Scientist: The target is a metal-sensing transcriptional repressor: MHTHHSDTHQSHPAIVKRLRRAGGHLNSIVEMIEQGRSCLDIAQQLQAVEKAIQQAKKTLIQDHLDHCLEDVVGPLARDQRESMAEFKEITRYL

The starting minibinder is: SNEEFRAEMNRKIAENKAALAKAEKQLAEAEGDSEAYRARLEKSIIKHKVSISFFKGMRGVPSPEGRAEGFRIKDFLLN

All structures and binding effects here are predicted, not measured.

True or false: with E to K at position 65 and G to L at position 70, the binder binds less well.

Colleague: False; predicted binding is far better. The start has no reliable pose, but now, in binder helix 3, K65 meets target V72 and L70 meets target C68 and V73. Leucine plausibly supplies a nonpolar anchor that glycine cannot, though neither change is tested alone. This becomes the baseline.

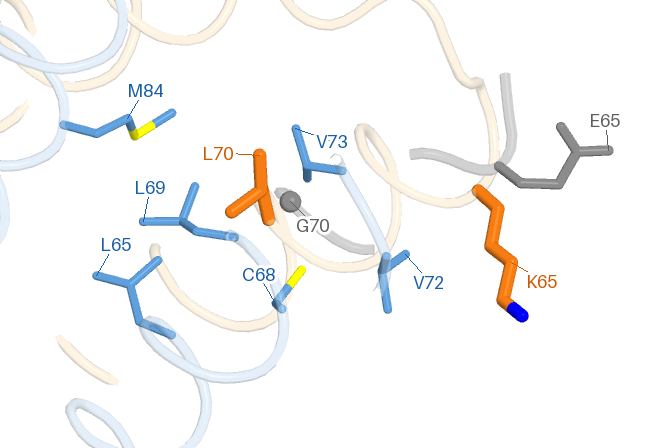
G to L at position 70 and E to K at position 65 near target C68, V72 and V73, with old side chains gray, new ones orange and target residues blue. Each close-up shows one of several predicted models, with close polar atoms joined by dashes; some don't hold up in repeat predictions, and the text doesn't count them.

Scientist: Is the variant with G to I at position 57, V to A at 61, G to S at 66 and L to M at 77 worse?

Colleague: Yes, far worse in the prediction. Binder I57 gains packing around target M84 and F87, but loop residue A61 hardly reaches target V73, M77 loses target F87, and binder F54 and M58 leave target M84. The added bulk may displace its neighbours.

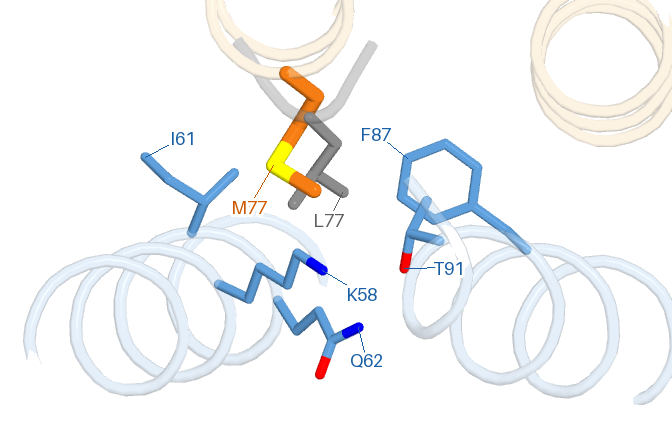
L to M at position 77, near target I61, F87 and T91.

Scientist: Suppose we introduce K to P at position 56, G to Y at 66, E to K at 69 and K to Q at 74. What happens?

Colleague: Binding is expected to weaken greatly, with no dependable pose. Proline may disrupt helix 2, and the charge reversal replaces binder E69, which hydrogen-bonds to target H64 in the baseline.

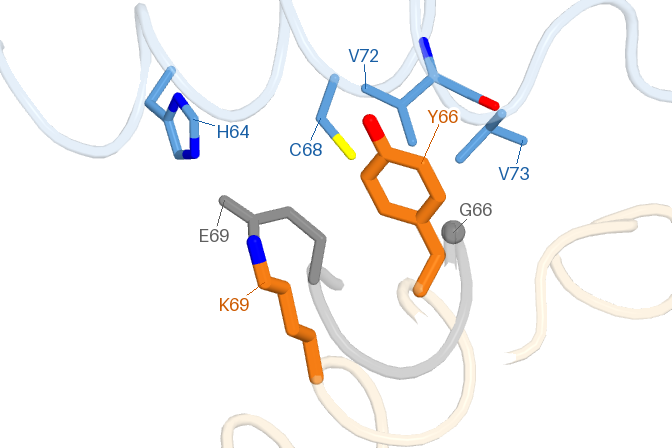
E to K at position 69 and G to Y at position 66, overlaid on the baseline pose near target H64, C68 and V72.

Scientist: With S to A at position 53 and F to I at 76, does the binder lose grip?

Colleague: No, its predicted grip tightens, and both changes carry forward. Binder A53 gives up serine's hydrogen bond to target E86 but still rests against E86 and F87. Binder I76 touches target I61, as phenylalanine does. The contacts don't explain the gain; alanine may stabilize helix 2.

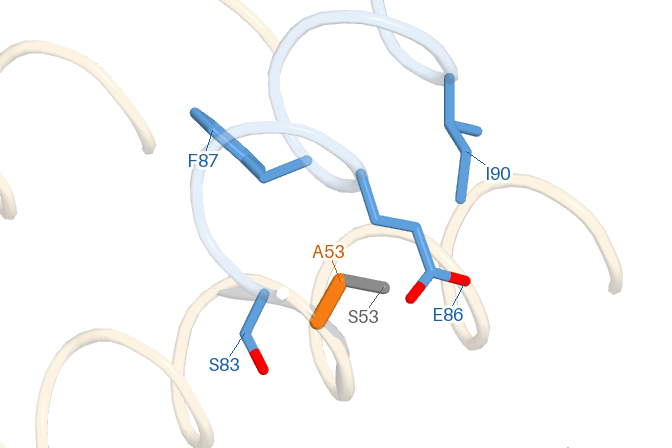
S to A at position 53, near target E86 and F87.

Scientist: Say whether F to M at position 54 with L to F at 70 hurts or helps.

Colleague: It hurts predicted binding badly. Binder M54 keeps target F87 but loses M84. Binder F70 reaches more of the target yet leaves its V73, while binder L77 loses target F87. The larger ring may shift the helices out of place.

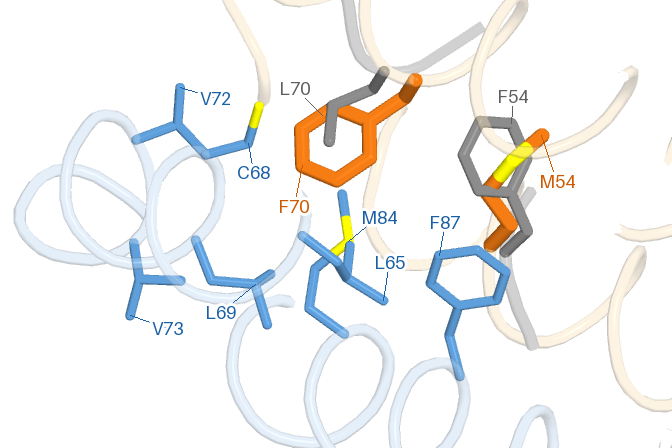
L to F at position 70 and F to M at position 54, near target C68, M84 and F87.

Scientist: Tell me whether M to F at position 58 with G to N at 60 improves affinity.

Colleague: No, computed affinity drops. In helix 2, F58 keeps target M84 and adds L69, while binder N60 only grazes target Q80. The contacts give no clear cause.

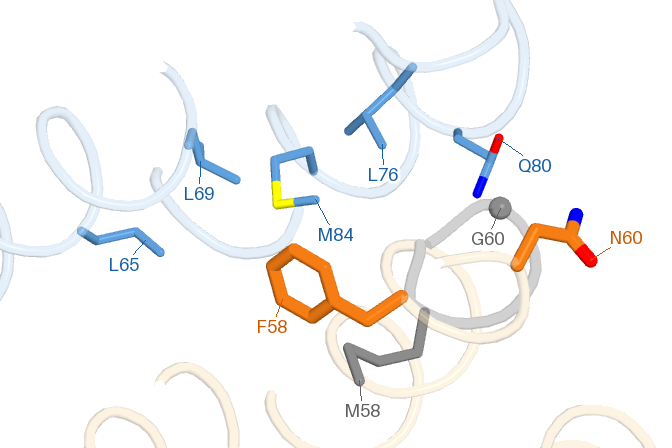
M to F at position 58 and G to N at position 60, near target L69, Q80 and M84.

Scientist: True or false: K to S at position 56 with R to S at 59 weakens binding.

Colleague: False; modelled binding is about equal, so the baseline stays. Before and after, these helix 2 residues merely brush target Q80, with position 56 also near target S83. Their long, charged side chains seem dispensable.

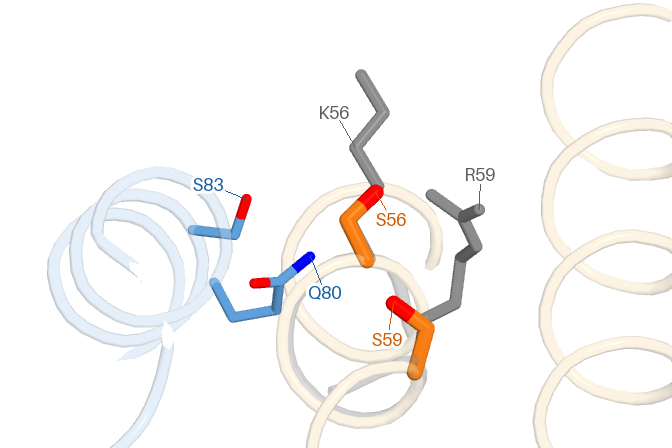
K to S at position 56 and R to S at position 59, near target Q80 and S83.

Scientist: Is the variant with K to F at position 47, L to P at 70, I to T at 73 and L to Q at 77 worse?

Colleague: Yes, it is predicted to be far worse, without a reliable pose. In the baseline, binder L70, I73 and L77 form a nonpolar stripe against target residues including I61, L65, C68 and F87. Polar replacements probably spoil that stripe, and proline may kink helix 3.

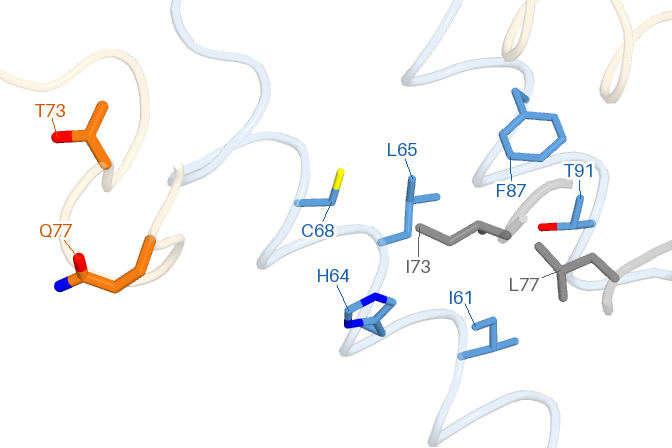
L to Q at position 77 and I to T at position 73, overlaid on the baseline pose near target I61, L65 and F87.

Scientist: Suppose we introduce K to L at position 49 and R to T at 59. What happens?

Colleague: Little change is predicted, and neither is kept. Binder L49, like the lysine, skims target I90. Binder T59 gains a hydrogen bond to target Q80, perhaps worth little where water competes.

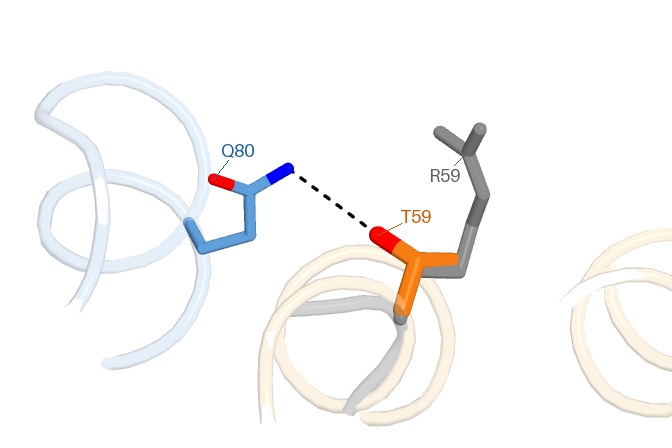
R to T at position 59, beside target Q80.

Scientist: With R to I at position 59 and E to N at 69, does the binder lose grip?

Colleague: Yes, its modelled grip loosens. The shorter, neutral N69 loses the hydrogen bond to target H64 and most contact with C68. That is the likelier cause, since binder position 59 stays peripheral and tolerates other replacements.

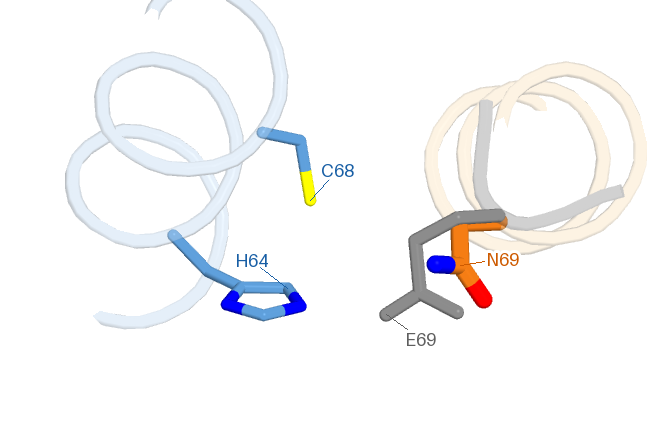
E to N at position 69, near target H64 and C68.

Scientist: Does G to I at position 60 with E to R at 69 hurt or help?

Colleague: It hurts greatly in the prediction, leaving no trustworthy pose. Arginine cannot accept a hydrogen bond from target H64 as glutamate can, and isoleucine may crowd target L76 and Q80. Either could be responsible.

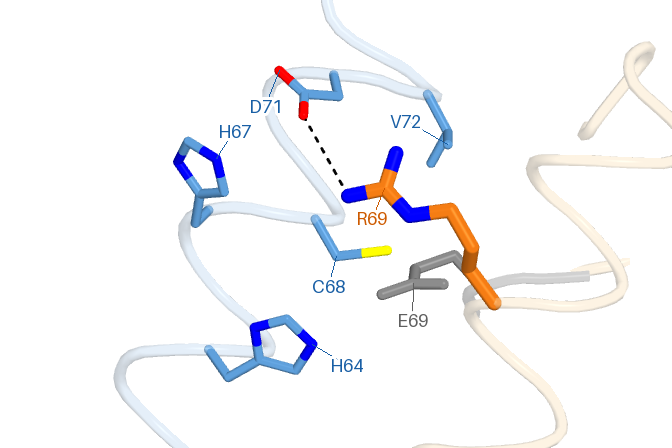
E to R at position 69, near target H64, H67 and C68.

Scientist: Tell me whether affinity improves with P to K at position 62, K to E at 65, R to Q at 67 and K to L at 74.

Colleague: Yes, predicted affinity improves, and all four join the baseline. Binder L74 meets target F87 as lysine does, but without a charge, which plausibly suits the ring better. Binder K62 and Q67 make no lasting contact, and the restored E65 still touches target V72, suggesting lysine there is unnecessary. Helix 2 also gains contacts with target Y93 and L94. No single change can take the credit.

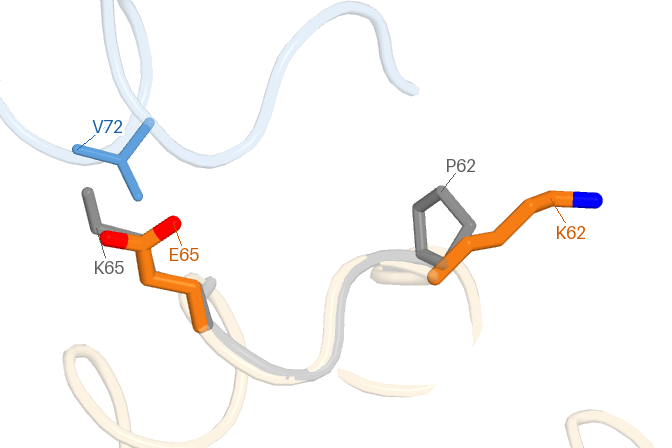
K to E at position 65 and P to K at position 62, with target V72.

Scientist: True or false: with D to E at position 33 and L to M at 78, binding falls below the baseline.

Colleague: False; it is predicted to be comparable, and the baseline stands. Binder loop position 33 stays off the interface. Binder M78 settles against target L94, but binder K43 loses its hydrogen bond to that residue's backbone, possibly an even trade.

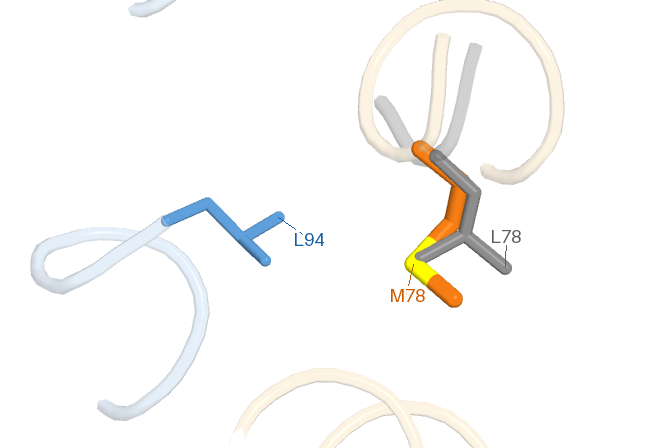
L to M at position 78, beside target L94.

Scientist: Is the variant with V to S at position 50 and L to I at 70 worse?

Colleague: Yes, far worse, with no convincing pose predicted. Binder V50 nestles among target F87, I90, T91 and L94, a largely nonpolar patch that probably suits serine poorly. Isoleucine's different branching may also fit badly against target C68 and V73.

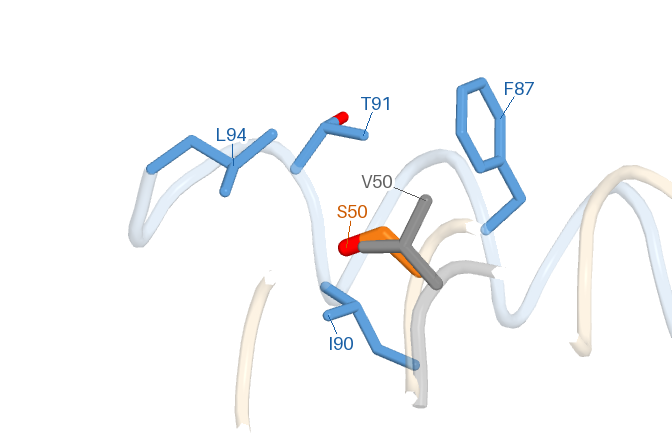
V to S at position 50, near target F87, I90, T91 and L94.

Scientist: Suppose we introduce V to L at position 50 and F to H at 54. What happens?

Colleague: Binding is expected to weaken. Binder L50 keeps valine's partners and H54 still meets target F87, but binder M58 loses target M84 and binder I73 loses target I61. Leucine's bulk may shift the fit, or histidine may be too polar.

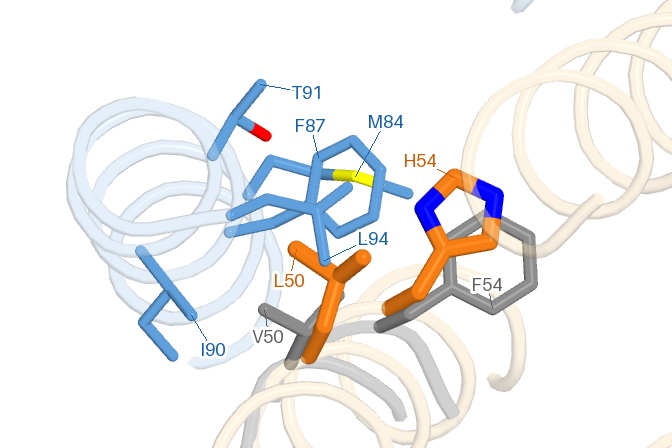
V to L at position 50 and F to H at position 54, near target F87, I90 and L94.

Scientist: With F to V at position 54, G to I at 57, I to T at 73 and L to Y at 74, does the binder lose grip?

Colleague: Yes, its computed grip loosens sharply. Binder T73 loses target I61, and Y74 leaves target F87. Binder I57 again adds contacts, which apparently cannot offset the thinner packing along helix 3.

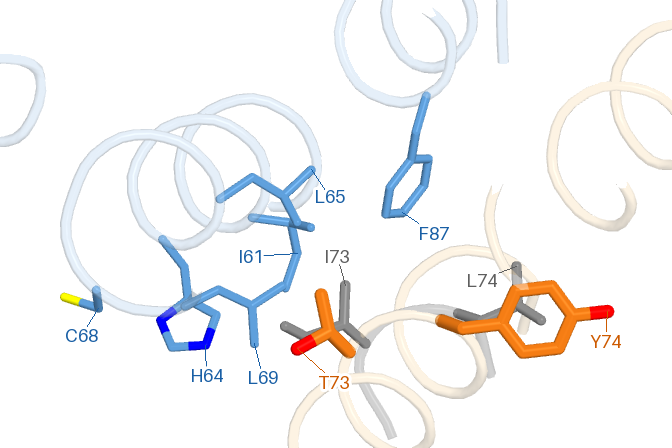
I to T at position 73 and L to Y at position 74, near target I61, L65 and F87.

Scientist: Say whether E to M at position 69, L to Q at 70, I to T at 76 and L to V at 77 hurt or help.

Colleague: They hurt predicted binding severely, and the pose becomes uncertain. Likely causes are removing the hydrogen-bond partner of target H64, placing polar groups against target V73 and I61, and shortening the reach toward target F87.

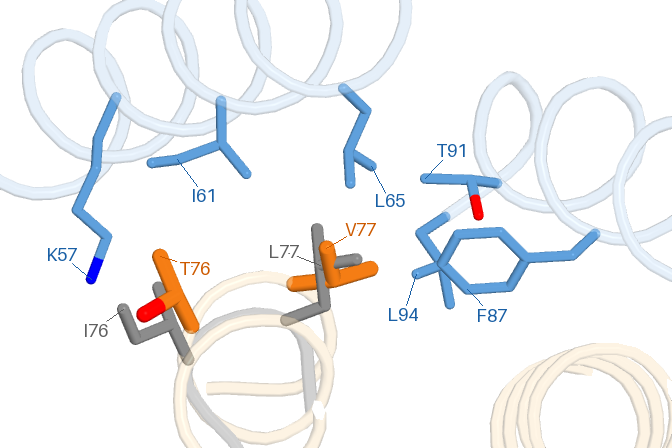
L to V at position 77 and I to T at position 76, near target K57, I61 and F87.

Scientist: Which design is best overall?

Colleague: The one carrying S to A at position 53, P to K at 62, R to Q at 67, G to L at 70, K to L at 74 and F to I at 76. It is predicted to bind far better than the start, with a confidently modelled interface.

Its sequence is: SNEEFRAEMNRKIAENKAALAKAEKQLAEAEGDSEAYRARLEKSIIKHKVSIAFFKGMRGVKSPEGQAELFRILDILLN

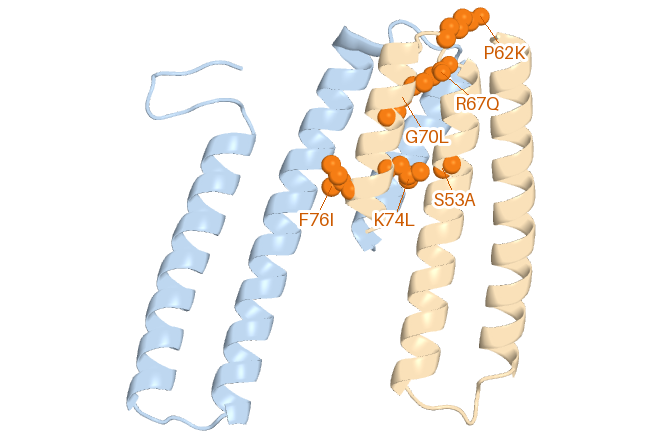
The final complex, with the target pale blue, the binder pale orange and side chains differing from the start as orange spheres.

Scientist: What does this target want from a binder?

Colleague: The predictions favor a nonpolar face across two helices. On binder helix 3, that means aliphatic side chains: L70 against target C68 and V73, I73, I76 and L77 around target I61, and L74 against target F87. On helix 2, they favor compact V50, small A53 and aromatic F54 around target F87, with M58 on target M84. The polar contact to keep is binder E69 with target H64, while binder positions 49, 56, 59 and 78 tolerate substitution.

Because changes come in groups, individual blame is inferred, but the predictions disfavor polar residues in the nonpolar face, prolines within the helices, replacing binder E69, and extra bulk at binder positions 50, 57, 60 and 70, even when it adds contacts.